# Editing a minibinder against a ThiS family protein

The target is a ThiS family protein from Candidatus Methanoperedenaceae.

Target sequence: MKVKINYDYSQQALLGKEDEVEVAENTTLGELLAQIDARIIEIGEKKNIDVSGLYMLRNEELGCIVAINKKPPENLLKYKLQNGDEIDIVFGFCGG

Starting binder sequence: PEEEIVIEDGITYTLWFMEKSNGNYYYLIVDDNGDVGAKLYRKEPQRPPAREVVRMFRAYKAAQ

The predicted pose of the binder on its target:
Amino acid sequence: MKVKINYDYSQQALLGKEDEVEVAENTTLGELLAQIDARIIEIGEKKNIDVSGLYMLRNEELGCIVAINKKPPENLLKYKLQNGDEIDIVFGFCGG
Amino acid sequence: PEEEIVIEDGITYTLWFMEKSNGNYYYLIVDDNGDVGAKLYRKEPQRPPAREVVRMFRAYKAAQ
């Protein structure tokens, strides 16, 4: 099945604006983010750059904010992805 | 989660107030173009009004 992920502005220099990702049936949000974090680590090693500020998981917990289909997620990392889901990654904005 | 609608300059913003387990909270915000943002709050004694969060989001987007 396929899902769409829109990366946070801070990630886009490394990852681009968005990806379409093919995942196995019953893949969870946590598994998807771990897979992409592994790619972030791999890219950082290949380019010899520090990418530690771009990880979405911290100690196997959610280290960013996520929207699923433009709404708050249910079950957070345990949410079972559905075909055609759109995931937005947000680290947050400063202000006030 | 609590949902709020704000209209500013003809743009519709939907916000959700989200509580975290450690007493912190955030607003998730989506505009009618599908742009998504979040504002995290720690140790705030009072929850800011949704209109204030919308104005911060608008300023953030303008700076990008």

All structures and binding outcomes here are computed predictions, and none has been measured in an experiment.

## The helix and sheet facing target Phe93 and Pro72

The starting design is our template, the best design so far. In it, Met56 rests against target Phe93, and Gln64 against target Tyr9. Is the M56F and Q64D mutant an upgrade or a downgrade for binding?

A predicted downgrade, so the template stays. Phe56 still meets Phe93, and binder Leu40 gains a backbone hydrogen bond to that residue, but Asp64 hardly reaches Tyr9. Either edit could be responsible.

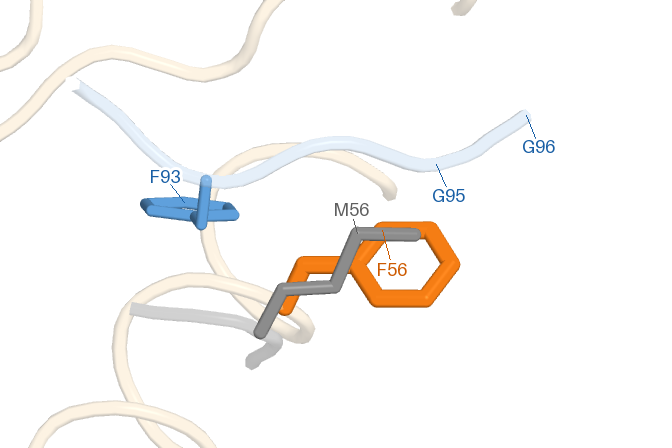
M56F near target Phe93, Gly95 and Gly96, with the old side chain gray, the new one orange and target residues blue. Dashes in these pictures mark polar contacts in a single prediction; the text counts only contacts that most of the models share.

Binder Trp16 lies against target Lys71 and Pro72. What does W16L, paired with M56L beside target Phe93, do to complex formation?

It is predicted to be disfavoured. Leu16 keeps only Pro72, while Leu56 touches Phe93 and Gly95. Binder Leu28 picks up target Lys71, and binder Ile29 reaches Phe93. Losing the broad tryptophan ring may outweigh these gains, though the edits are not separated.

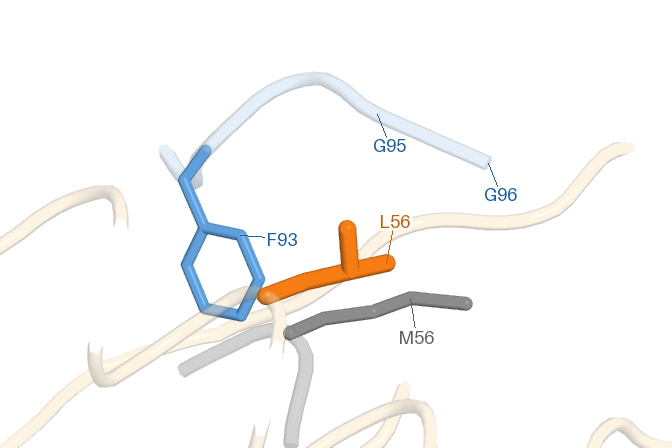
M56L near target Phe93, Gly95 and Gly96.

Does W16I alone, replacing the ring over target Lys71 and Pro72, make the binder stick better?

No, predicted binding is far worse. Ile16 holds Pro72 but loses Lys71, and extra contacts from binder Leu28, Ile29 and Val36 do not compensate. A branched side chain probably covers proline less well than a flat aromatic face.

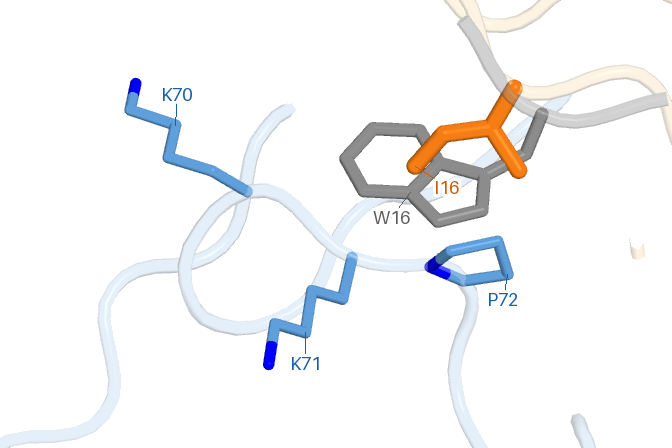
W16I beside target Lys70, Lys71 and Pro72.

W16F changes the same tryptophan, while S21D alters a loop serine with no stable target contact. How is the thermodynamic favourability of binding affected?

It is predicted to stay about level, and neither edit is kept. Asp21 makes no lasting contact, and binder Ile29 reaches target Phe93. Like leucine and isoleucine, Phe16 keeps Pro72 and loses Lys71. This suggests that an aromatic ring matters more than the lysine contact, although S21D could be masking a cost.

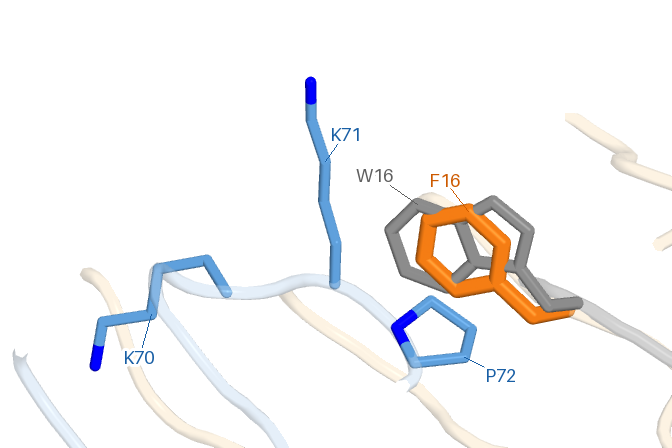
W16F beside target Lys70, Lys71 and Pro72.

## The strand facing target Ile65 and Val90

Binder Ala38 touches target Ile65, and its backbone hydrogen-bonds to that of target Phe93. Does A38I strengthen the binder's hold?

No, the modelled hold is much weaker. Ile38 keeps both interactions and adds target Val90, Phe91 and Gly92. More contact need not mean a better fit: where backbones run this close, a larger side chain probably crowds them.

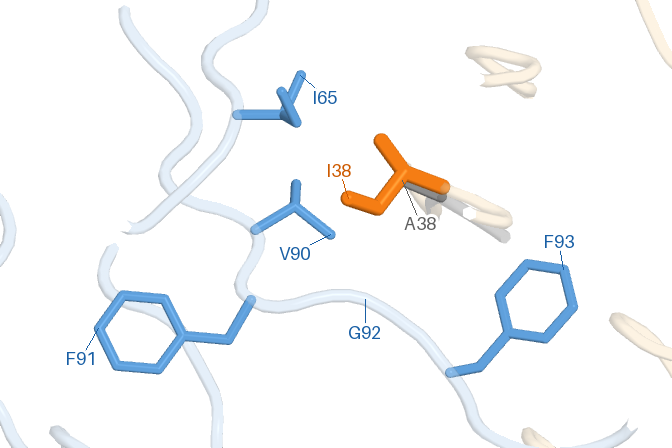
A38I among target Ile65, Val90, Phe91, Gly92 and Phe93.

Binder Val30 leans on target Lys70. Is binding tighter or looser with V30T plus A38K, which replaces the alanine next to target Ile65?

Far looser, by prediction, and the mutant has no reliable placement on the target. Burying a long, charged lysine is a plausible cause, though the more polar Thr30 may contribute.

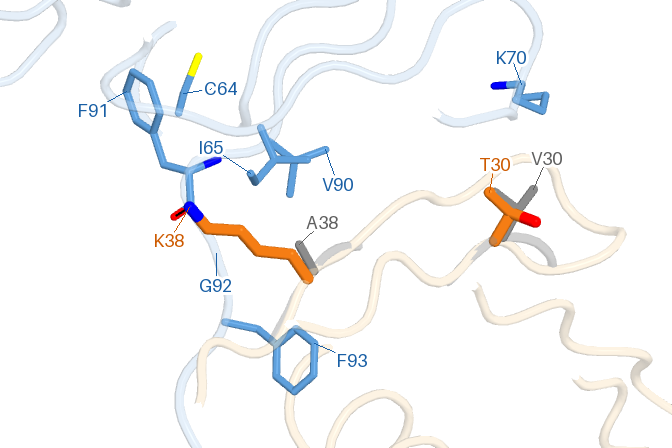
A38K and V30T, with target residues including Ile65, Lys70 and Phe93.

Binder Val36 sits against target Asp88 and Val90. Is V36I, combined with A38D beside target Ile65, an upgrade or a downgrade?

A large predicted downgrade, leaving the bound arrangement uncertain. Aspartate at position 38 would probably have to shed water to enter a largely nonpolar site, but this pair does not isolate its effect.

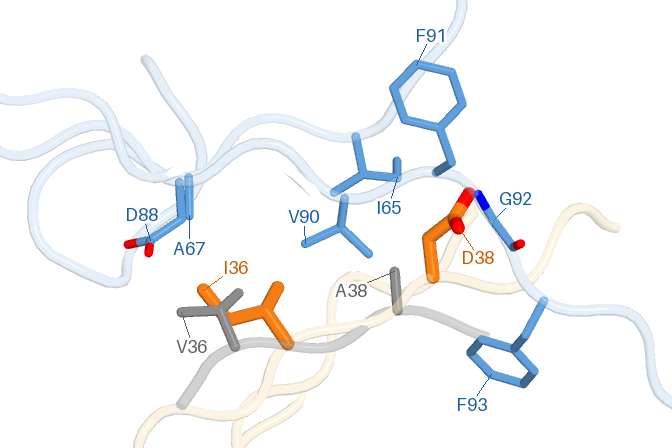
A38D and V36I, with target residues including Ile65, Asp88 and Val90.

What would you expect for complex formation if A38L alone replaces the methyl group touching target Ile65?

It is predicted to be strongly disfavoured. Leu38 contacts target Ile65, Val90 and Gly92 and preserves the backbone bond to Phe93. Leucine and isoleucine branch differently yet both do badly, which points to size as the problem.

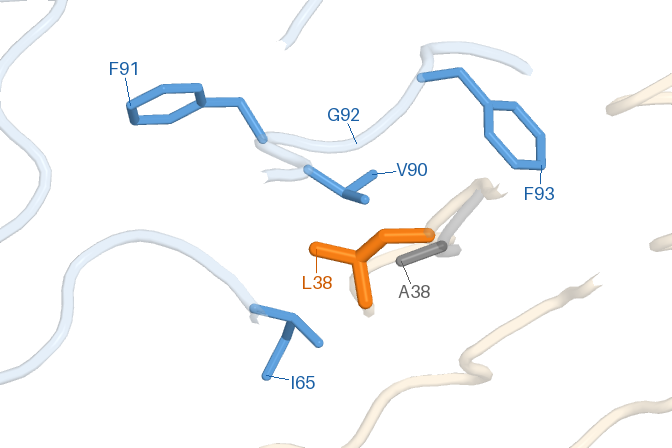
A38L among target Ile65, Val90, Phe91, Gly92 and Phe93.

V36W puts an aromatic side chain where valine meets target Asp88 and Val90. Does this mutant stick better?

No, computed binding is much worse, and no dependable complex emerges. Tryptophan is likely too large for the space valine occupies.

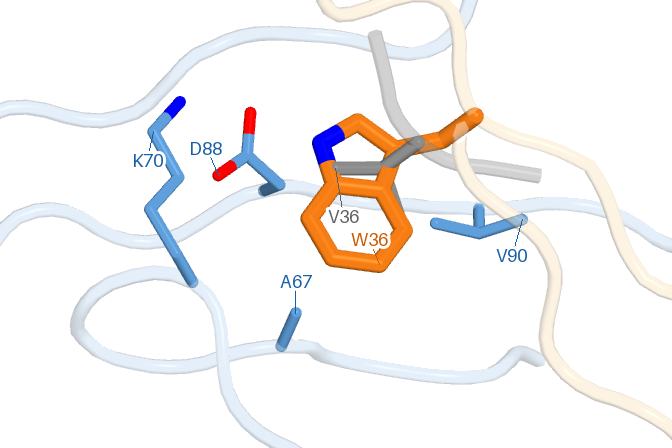
V36W near target Ala67, Lys70, Asp88 and Val90.

Y26S removes a binder ring that lies on target Ile65, and V36R replaces the valine by target Asp88 and Val90. Does binding become more or less favourable?

Its predicted favourability falls sharply, and the binder's position is too uncertain to read contacts from. Serine may leave Ile65 poorly covered, arginine may not fit, or both.

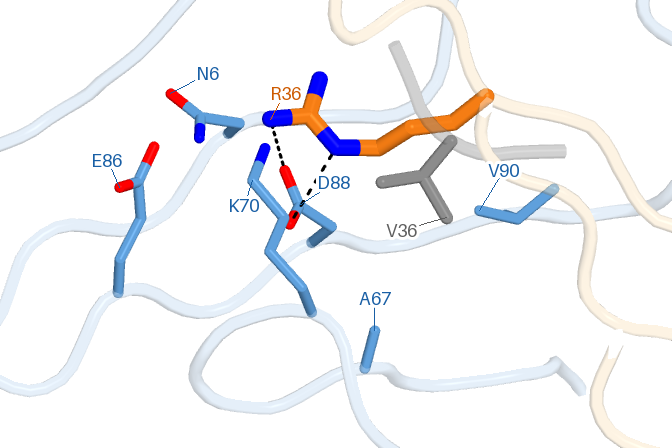
V36R, with target residues including Glu86, Asp88 and Val90.

V36I by itself adds one carbon to the side chain touching target Asp88 and Val90. Does it strengthen the grip?

No, the predicted grip weakens. Ile36 touches the same residues, so the contacts offer no explanation, though a snug site is plausible. The milder loss suggests that A38D added damage in the earlier pair.

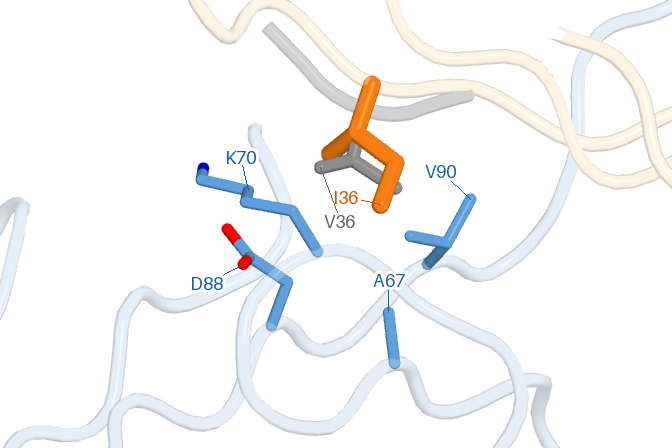
V36I near target Ala67, Lys70, Asp88 and Val90.

V36R alone brings a positive charge to valine's place beside target Asp88 and Val90. Tighter or looser?

Much looser in the prediction, with no trustworthy bound structure even with Tyr26 intact. A salt bridge to Asp88 is easy to imagine, but the site appears to need compactness more. The starting design remains the template.

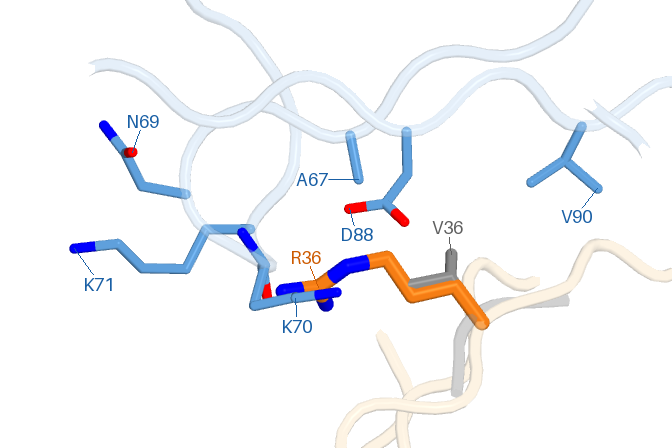
V36R laid onto the template's pose, with target residues including Lys70, Asp88 and Val90.

## The periphery and the contacts with the target's tail

Binder Lys20 and Asn24 occupy neighbouring strands, and neither consistently touches the target. Is the K20D and N24D mutant an upgrade or a downgrade?

A predicted upgrade, and it becomes the template. Neither aspartate makes a steady contact. Elsewhere, binder Ile29 meets target Phe93, while binder Leu40 gains a backbone hydrogen bond to Phe93 and touches target Cys94. The benefit seems indirect, perhaps through charge or a shift in the sheet, and cannot be assigned to either edit.

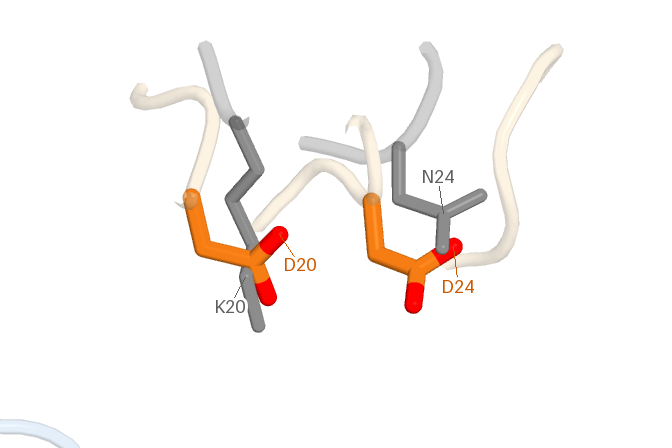
K20D and N24D, with no target residue near enough to draw.

In this template, Met18 touches target Pro72, and Tyr60 on the helix touches target Tyr9 and Phe93. What do M18I and Y60D do to complex formation?

It is predicted to be disfavoured, so both are dropped. Ile18 keeps Pro72, but Asp60 keeps only Phe93. Binder Ala38 gains target Val90, while binder Leu40 loses its backbone bond and its contacts with target Gly92 and Cys94. A carboxylate is probably a poor neighbour for Phe93, though M18I may share the blame.

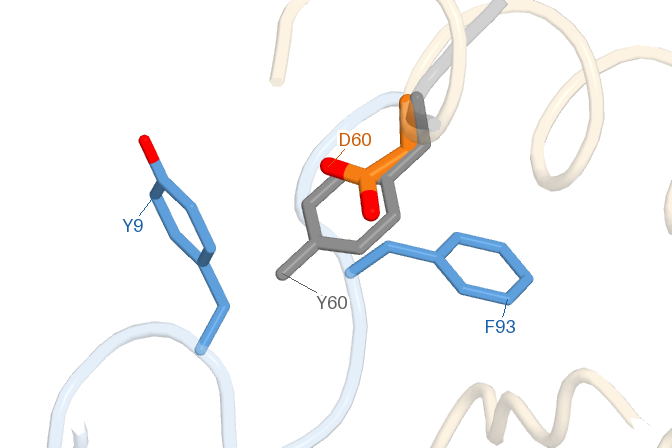
Y60D beside target Tyr9 and Phe93.

Binder Lys39 runs along target Phe93 and Cys94. Does the binder stick better with K39R plus Y60F, which takes the hydroxyl off the ring by target Tyr9 and Phe93?

No, binding is predicted to worsen, and the template stands. Arg39 adds target Gly95, Phe60 loses Tyr9, and binder Leu40 gains target Ile65. Binder Ile29 and Met56 part from target Phe93 and Gly96, respectively. Either conservative swap might unsettle the packing around the target's tail.

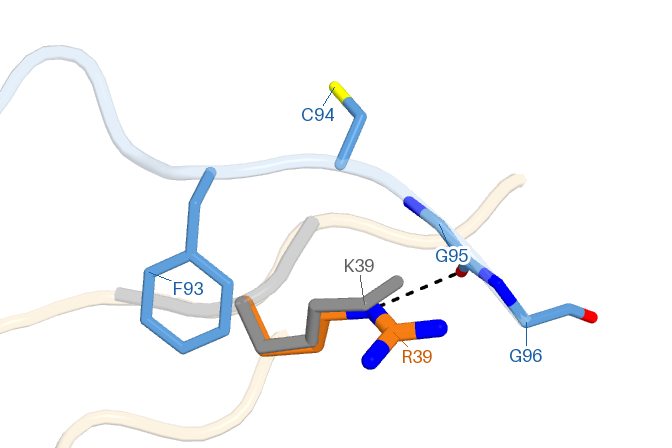
K39R along target Phe93, Cys94, Gly95 and Gly96.

Binder Pro48 sits in a loop with no regular target contact. How does P48E affect the favourability of binding?

It is predicted to go up, and the edit joins the template. Glu48 makes no stable contact either, and binder Tyr60 loses target Tyr9, so that contact appears dispensable. The contacts do not explain the gain; added negative charge or a freer loop might.

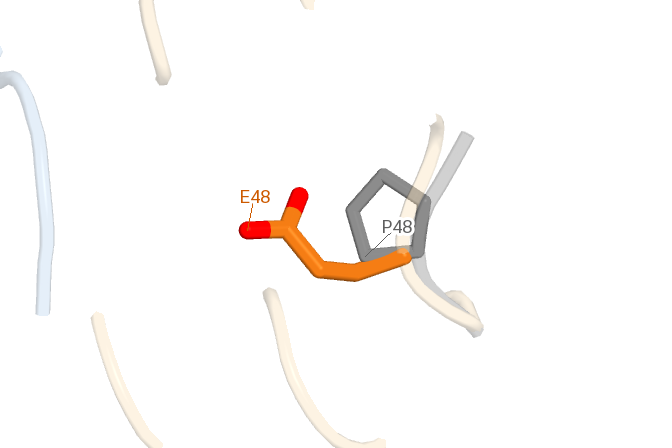
P48E, with no target residue near enough to draw.

## The interface as a whole

The best design carries K20D, N24D and P48E. It is predicted to bind far better than the start, with a confidently modelled interface.

Final binder sequence: PEEEIVIEDGITYTLWFMEDSNGDYYYLIVDDNGDVGAKLYRKEPQREPAREVVRMFRAYKAAQ

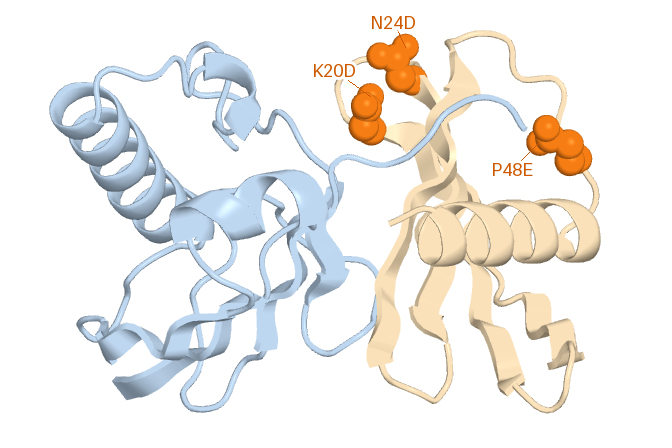
The final complex, with the target pale blue, the binder pale orange and side chains that differ from the start as orange spheres.

The predictions favour a binder strand whose backbone, at positions 38 and 40, hydrogen-bonds to target Phe93. Binder Ile29, Lys39, Met56, Phe57 and Tyr60 surround that phenylalanine with largely nonpolar surface. Binder Tyr26 and Leu40 cover target Ile65, and binder Val30 and Gly34 hold target Lys70. Target Pro72 appears best served by an aromatic ring at binder position 16, alongside Met18 and Leu28.

The clearest predicted preferences are for a tiny alanine at binder position 38 and a compact valine at 36, avoiding extra bulk or charge at both. The favoured acidic residues lie outside the contact surface, at 20 and 24 together and at 48.